# Mutations in a nanobody directed at a cupin barrel protein

A tyrosine on a strand near the target's C-terminus, with a second tyrosine two positions before it, was the landmark of the site examined here. The target was a Cupin 2 conserved barrel domain-containing protein from Gammaproteobacteria, possibly a single domain of it, and the binder was a 124-residue nanobody (VHH).

Target sequence: MTIEELEADWSRRGFSFGIGIIKANDGIKEAVHDDVNELVLMESGEYEFTLGGKTFLQEGNVEVLIPVGTTHSIKNLGAKDSKIYYGYKPK

Starting binder: DVQLVESGGGLVHPGGSLRLSCAASGRTFSRYTMGWFRQAPGKDREFVAAISGSGSVEYYADSVQGRFTISRDNDKNSVYLQMNSLKPEDTAVYYCAAARDNPPTLIERYYLYWGRGTQVTVSS

In silico complex, binder last:
């Protein structure tokens, strides 16, 4: 799916769309959003997710929904910085 | 409380570059997500870029991705916006903003502290 197709899909579902960088061997350490649902999609590589206290490995190019109020972390396990696509939808 | 002061705005020709700085005062700067927003005349203020407290994650609006780079120096309590390949549509007042702990990066109301803004004008 192209970036343009991804943005259109997220917009149709009510999510905003942005592009970011998640640094190699680093990431989001402990976050929670009290009034939005979040979609994330990392473009490539391997990531360690924690959602609501459960930790799992996640390959890139897979959309992940982070429900409102869910404590989460994301670590880029790769040696290179990666693109992250993110979007928010009000609860 | 945090006080934020932007600098580095100015007039630049299309295709040019400009670097904005934001100096922060207050304790625990490294705990704040820092963001840049902009407002052009007659338009709503819009998200530009944000950087996590440690600098590990950078977010960009689609319209500036690849042209703008956000960075921070926690030892100097400063955040920066490097703006390259500037276009007339980048003309706006640019605001530095700070959000405490785990905020949505593009949602403006999570940013609790705001600077007064610095004008960037891109004109041929």
């Amino acid at each position: 799916m192209t970036i343009e197709e991804l943005e259109a899909d997220w917009s149709r579902r009510g999510f905003s769309f942005g592009i970011g960088i998640i640094k190699a061997n680093d990431g989001i350490k402990e976050a929670v959003h009290d009034d939005v649902n979040e979609l994330v999609l990392m473009e490539s590589g391997e990531y360690e997710f924690t959602l609501g206290g459960k930790t799992f490995l996640q390959e890139g190019n897979v959309e992940v929904l982070i429900p409102v109020g869910t404590t989460h972390s994301i670590k880029n396990l790769g040696a290179k910085d990666s693109k992250i696509y993110y979007g928010y939808k009000p609860k | 409380d945090v006080q934020l002061v932007e600098s580095g705005g100015g007039l630049v020709h299309p295709g040019g570059s400009l670097r904005l700085s934001c100096a922060a005062s207050g304790r625990t700067f490294s705990r704040y997500t820092m963001g840049w927003f902009r407002q052009a005349p007659g338009k709503d203020r819009e998200f530009v870029a944000a950087i996590s407290g440690s600098g590990s994650v950078e977010y960009y609006a689609d319209s500036v991705q690849g042209r703008f780079t956000i960075s921070r120096d926690n030892d100097k309590n400063s955040v920066y916006l490097q703006m390259n390949s500037l276009k007339p549509e980048d003309t706006a007042v640019y605001y530095c903003a700070a959000a405490r702990d785990n905020p949505p990066t593009l949602i403006e109301r999570y940013y609790l502290y705001w600077g007064r803004g610095t004008q960037v004008t891109v004109s041929s």

All structures and binding effects described here were predicted by computation, not measured. Residues were numbered sequentially along each chain, not by an antibody scheme. Each trial was made on, and compared with, the parent sequence, meaning the best design up to that point.

## The CDR2 and CDR3 loops

Trial 1 changed Tyr110 to His in the binder's CDR3. The starting design had no reliable pose on the target, so no contacts could be assigned to the tyrosine. With this mutation, the predicted association seemed to hold at about the same level. The smaller, more polar ring left the pose unresolved, and the parent sequence was retained.

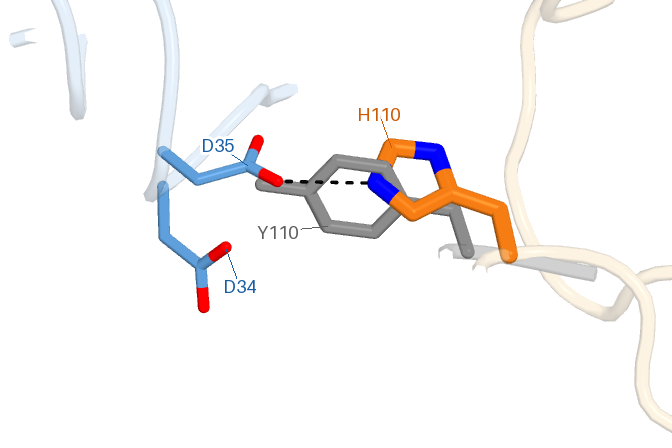
Binder Tyr110 to His near target Asp34 and Asp35, with the old side chain gray, the new one orange and target residues blue. Each close-up shows one of several predicted models, with close polar atoms joined by dashes; the text counts only contacts that most of the models share.

Trial 2 changed Ser56 to Thr in CDR2, where the serine's contacts were likewise unknown. The predicted effect was weaker binding. Threonine keeps the hydroxyl and adds a methyl group close to the backbone, but without a dependable pose the loss could not be traced to any contact.

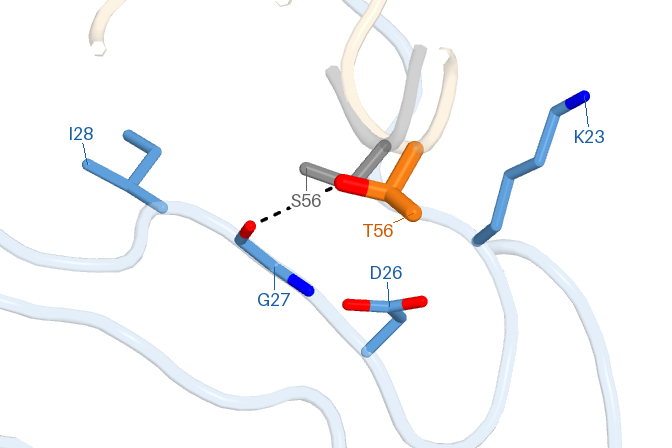
Binder Ser56 to Thr, with target Lys23, Asp26, Gly27 and Ile28.

Trial 3 combined Gly55 to Phe with Ser56 to Gly, at neighboring CDR2 positions with no established contacts. The pair was predicted to make the nanobody a looser binder than the parent sequence. It added a bulky ring and moved the flexible glycine along by one position. The pose stayed uncertain, and neither mutation could be blamed separately.

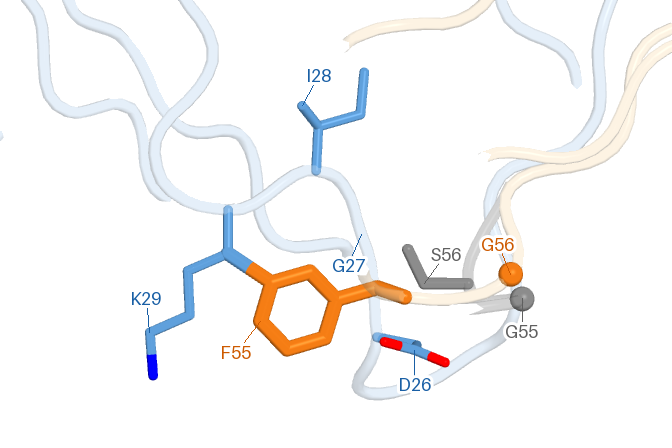
Binder Gly55 to Phe and Ser56 to Gly, with the old binder laid onto the new pose beside target Asp26, Gly27, Ile28 and Lys29.

Trial 4 changed Pro103 to Ala in CDR3, at the first of two consecutive prolines, again with no known partners. This mutation greatly boosted predicted binding, and the variant became the parent sequence. A defined pose now appeared, although Ala103 itself only grazed target His33 and Tyr88. The benefit was therefore probably indirect: replacing the rigid proline ring with a small side chain may have let the loop settle against the target.

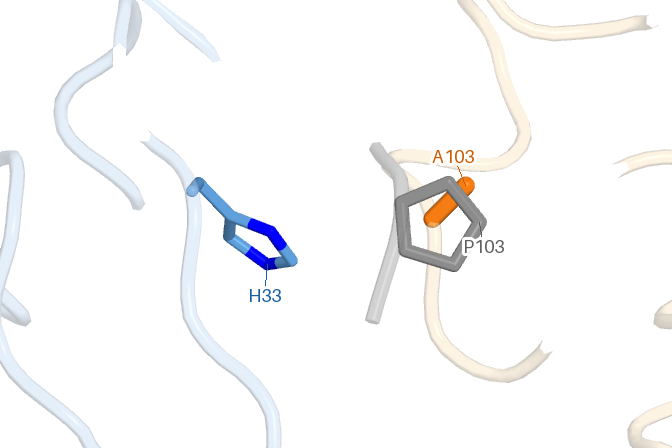
Binder Pro103 to Ala, with target His33.

## CDR3 at the target's tyrosines

Trial 5 changed binder Ile107, which rested against target Tyr88, to Val. This mutation was expected, from the computation, to weaken binding. Val107 kept no persistent contact with the target, which suggested that a side chain one carbon shorter could no longer reach the ring.

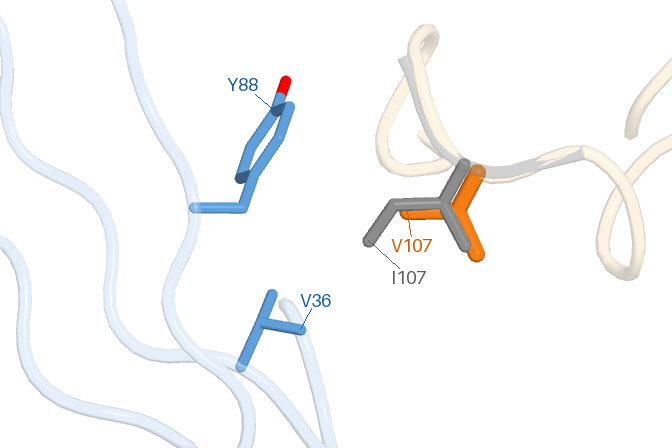
Binder Ile107 to Val, with target Val36 and Tyr88.

Trial 6 changed Leu106 to Ile at a CDR3 position lying against target Tyr86 and Tyr88. The modelled association seemed to deteriorate. Ile106 still touched both rings, but the backbone of binder Thr105 lost its hydrogen bond to Tyr88. Isoleucine branches at the beta carbon, next to the main chain, and this may have displaced the neighboring backbone.

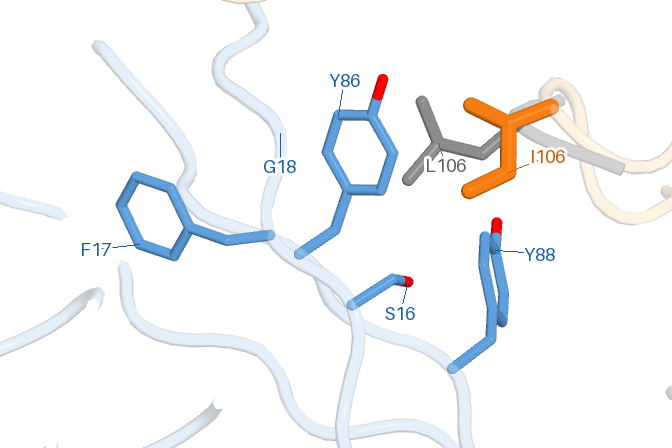
Binder Leu106 to Ile, with target Ser16, Phe17, Gly18, Tyr86 and Tyr88.

Trial 7 returned to the binder residue beside target Tyr88 and changed Ile107 to Glu. The computed effect was that binding weakened. Glu107 found no lasting partner, and the hydrogen bond from the Thr105 backbone to Tyr88 again disappeared. A carboxylate favors water over a nonpolar surface, so this result and the valine together suggested a need for both hydrophobicity and reach.

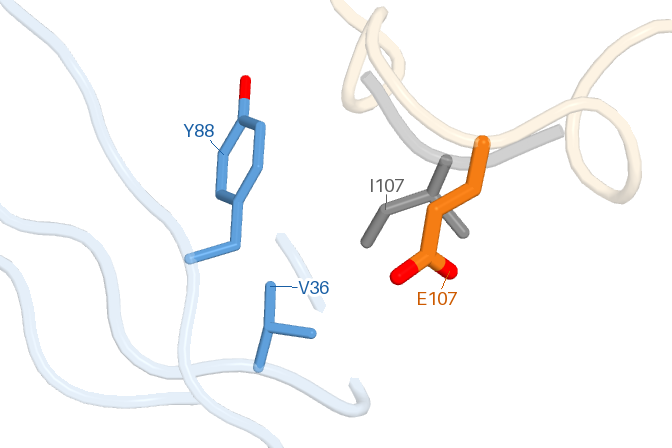
Binder Ile107 to Glu, with target Val36 and Tyr88.

Trial 8 changed Pro104 to His, removing a CDR3 ring that was nestled against target His33 and Tyr88. This was predicted to make the nanobody a far looser binder, and the pose could no longer be placed with confidence. Unlike the proline before it, Pro104 probably supplied both a compact packing surface and a useful restraint on the loop.

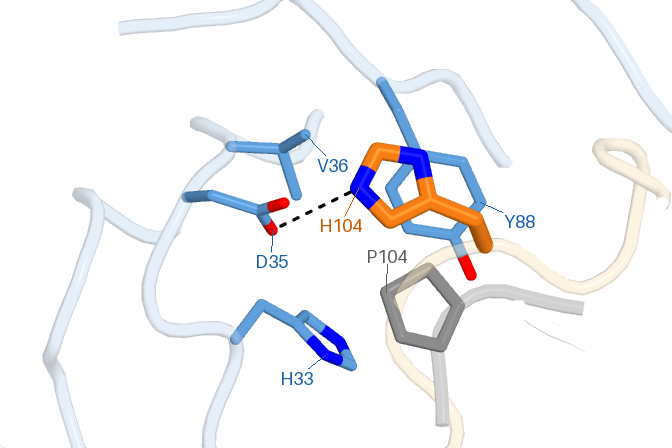
Binder Pro104 to His, with target His33, Asp35, Val36 and Tyr88.

## The acidic loops and the strand face

Trial 9 changed binder Tyr110, which in this parent sequence was hydrogen-bonded to target Asp35, to Asp. The mutation sharply reduced predicted binding. Asp110 placed a negative charge close to Asp35, plausibly turning an attraction into a repulsion. The Thr105 backbone also lost its bond to Tyr88, and new packing of binder Val57 on target Ile28 did not compensate.

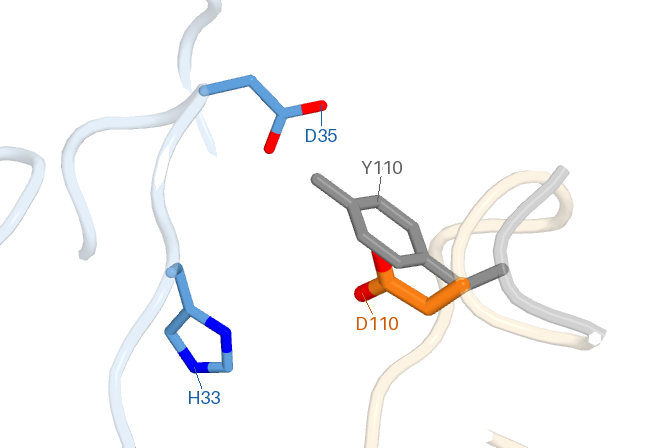
Binder Tyr110 to Asp, with target His33 and Asp35.

Trial 10 changed Tyr59 to Met in CDR2, where the tyrosine leaned on target Tyr86. The modelled complex gave reason to expect much weaker binding. Met59 touched Gly18 as well as Tyr86, and binder Val57 again reached Ile28, but the bond between the Thr105 backbone and Tyr88 was lost. A flat, rigid ring may have supported the interface in a way that a flexible chain could not, despite its added contact.

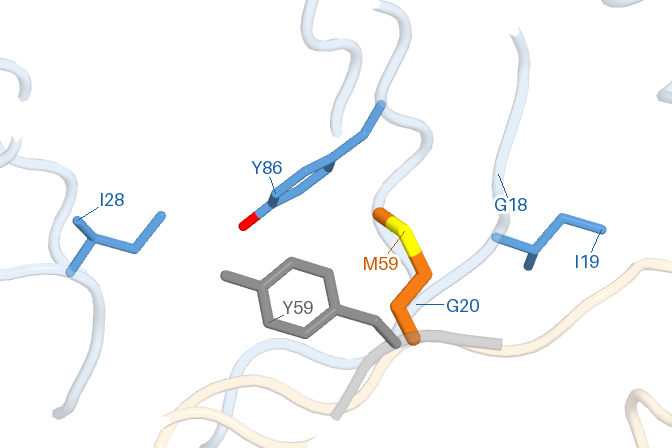
Binder Tyr59 to Met, with target Gly18, Ile19, Gly20, Ile28 and Tyr86.

Trial 11 changed Ala103 to Leu at the CDR3 position that lightly brushed target His33 and Tyr88. The predicted association seemed to deteriorate severely. Leu103 made only a glancing contact with His33, so its bulk brought no useful packing. The contacts did not explain so large a loss, although the three residues tried here suggested that the loop needed a small residue free of proline's constraint.

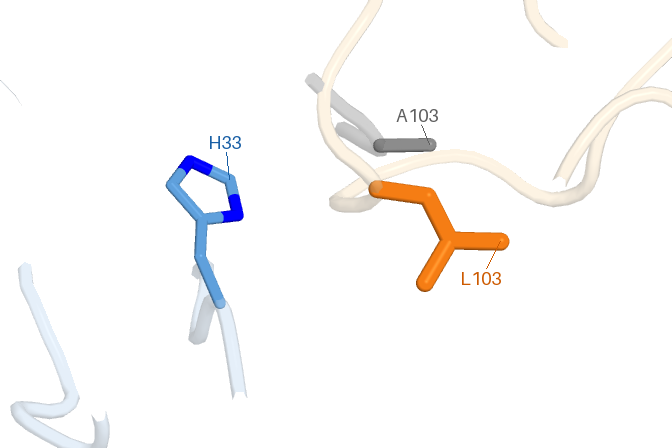
Binder Ala103 to Leu, with target His33.

Trial 12 changed Arg109 to Phe, replacing a CDR3 residue that formed a salt bridge with target Asp35. The predicted effect was far weaker binding, and no trustworthy pose remained. Phenylalanine offers a carboxylate neither a positive charge nor a hydrogen bond donor, so the salt bridge had probably been an important anchor.

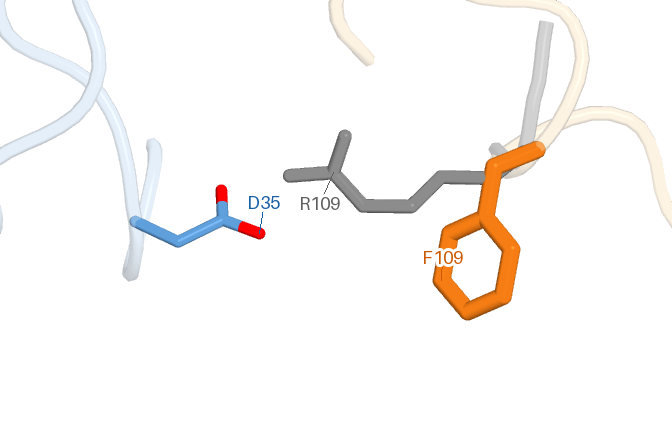
Binder Arg109 to Phe, with target Asp35.

Trial 13 changed Ser56 to Asp in CDR2. The serine paired its backbone with that of target Lys23, lay against Asp26 and Gly27, and hydrogen-bonded to the Gly27 backbone. As modelled, the mutation made the nanobody a much looser binder. Asp56 kept the backbone pairing and gained a salt bridge with Lys29, but it lost its hold on Gly27 and pressed against the like charge of Asp26. Since threonine had also fared worse, albeit without a defined pose, this spot appeared to suit a very small, neutral hydroxyl side chain.

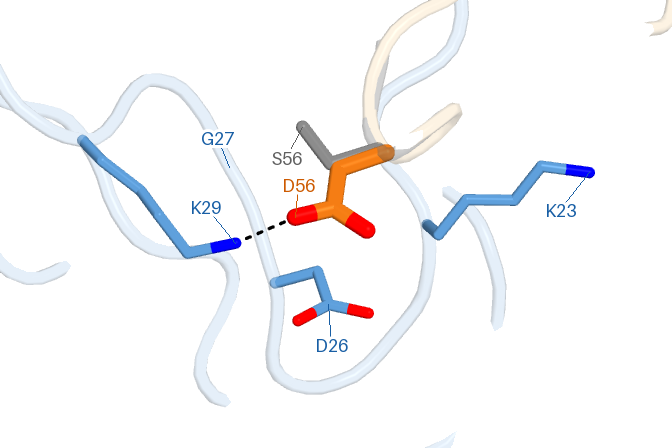
Binder Ser56 to Asp, with target Lys23, Asp26, Gly27 and Lys29.

## CDR3 between Tyr86 and Asp35

Trial 14 changed binder Leu106, still seated on target Tyr86 and Tyr88, to Met. This mutation boosted predicted binding and was carried forward in the parent sequence. Met106 touched the same two rings, so no new partner accounted for the gain. Its unbranched, flexible chain and polarizable sulfur may have fitted the aromatic surface better, consistent with the poorer showing of beta-branched isoleucine.

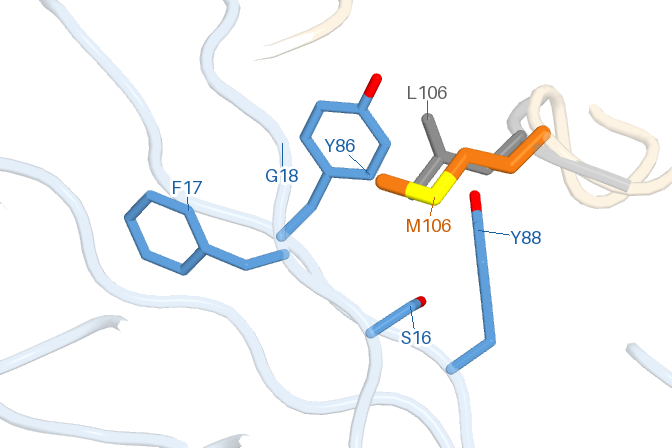
Binder Leu106 to Met, with target Ser16, Phe17, Gly18, Tyr86 and Tyr88.

Trial 15 changed binder Tyr110, the hydrogen bond partner of target Asp35, to Lys. The prediction gave reason to expect far weaker binding. Lys110 formed a salt bridge with Asp34 instead, and contacts shifted across the interface. Binder Pro104 came away from His33 and Tyr88, and binder Glu58 no longer packed on Lys23. In exchange, the binder's Gly55 backbone hydrogen-bonded to Lys23, its Tyr59 hydrogen-bonded to Glu38, and its Ala103 touched Ile28. The complementary charge apparently drew the binder into a poorer arrangement.

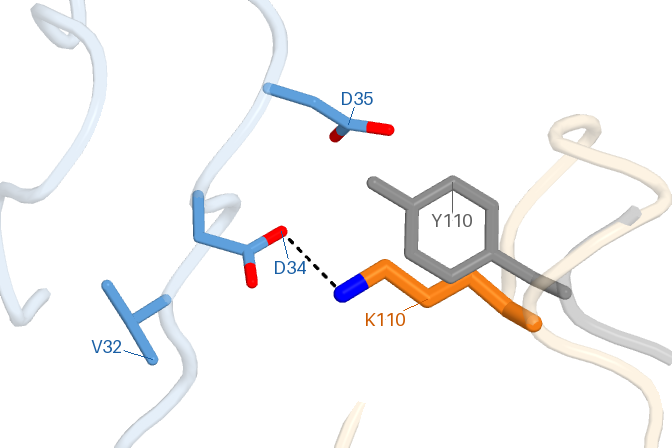
Binder Tyr110 to Lys, with target Val32, Asp34 and Asp35.

Trial 16 changed Tyr110 to His again, now in a parent sequence where the tyrosine was bonded to target Asp35. The modelled association seemed to deteriorate. His110 kept that hydrogen bond and also packed on Asp35, but binder Pro104 and Glu58 lost the same packing as in the lysine variant. Binder Gly55 and Tyr59 again bonded to Lys23 and Glu38, and Tyr59 also touched target Ile84. The cost probably lay in this wider shift rather than in the histidine's own contacts.

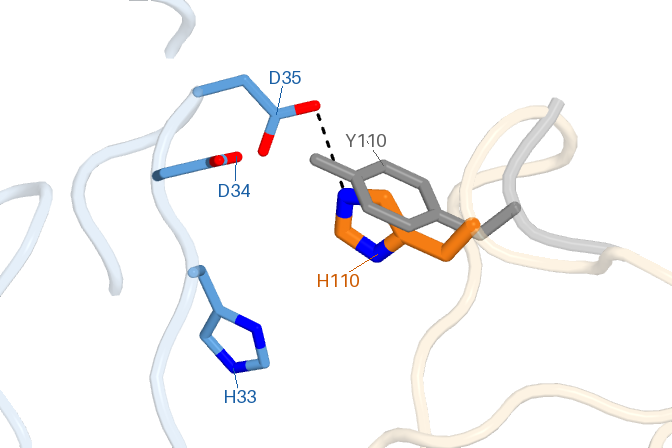
Binder Tyr110 to His, with target His33, Asp34 and Asp35.

Trial 17 combined Thr105 to Val with Tyr110 to His in CDR3. The threonine's backbone was hydrogen-bonded to target Tyr88, and the tyrosine was bonded to Asp35. The predicted effect of the pair was stronger binding, and both mutations were kept. Val105 preserved the backbone bond and added packing on Tyr86, His110 bonded to Asp35, binder Ile107 gained contact with target Val36, and Pro104 stayed in place. Because histidine alone had been unfavorable in the same parent sequence, the recovery could be attributed to valine, whose methyl group probably suited Tyr86 better than threonine's hydroxyl. Valine was not tried with Tyr110, so any benefit from histidine remained unproven.

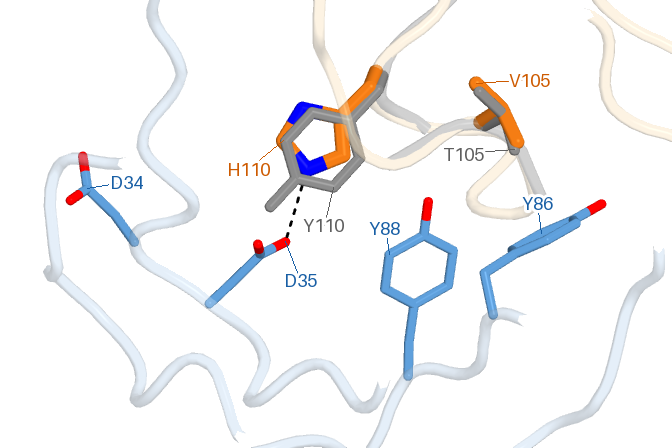
Binder Thr105 to Val and Tyr110 to His, with target Asp34, Asp35, Tyr86 and Tyr88.

## The whole interface

The best design came from trial 17 and carried Pro103 to Ala, Thr105 to Val, Leu106 to Met and Tyr110 to His, all in CDR3. It had a confidently modelled interface and was predicted to bind far better than the starting design.

Final binder: DVQLVESGGGLVHPGGSLRLSCAASGRTFSRYTMGWFRQAPGKDREFVAAISGSGSVEYYADSVQGRFTISRDNDKNSVYLQMNSLKPEDTAVYYCAAARDNAPVMIERHYLYWGRGTQVTVSS

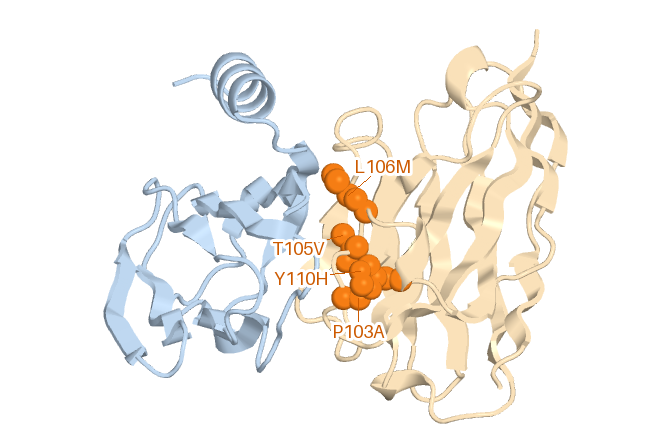
The final complex, with the target pale blue, the binder pale orange and the side chains that differ from the start as orange spheres.

Along target Ile19 to Lys23, the predictions favored backbone pairing through binder Ser56, Glu58 and framework Tyr60. Glu58 added a salt bridge to Lys23, binder Val57 covered Ile22, Gly27 and Ile28, and binder Asn102 lay against Ile28 and Ala31 while bonding to the Glu30 backbone. Framework Asp62 sat near the like charge of target Glu7, a possible liability that was never varied.

Around target Tyr86, Tyr88, His33 and Val36, the predictions favored well-shaped hydrophobic side chains on the binder: an aromatic ring at 59, proline at 104, valine at 105, methionine at 106 and isoleucine at 107, with a small alanine at 103. Target Asp35 was best met by arginine at 109 and a ring able to donate a hydrogen bond at 110, while the Asp26 and Gly27 turn suited serine at 56.

The predictions disfavored acidic residues beside Asp26 or Asp35, lysine at 110, proline or bulk at 103, beta branching at 106, and a shorter or charged side chain at 107. New contacts generally did not pay when they came at the expense of Pro104's packing or the hydrogen bond between the backbone at 105 and target Tyr88.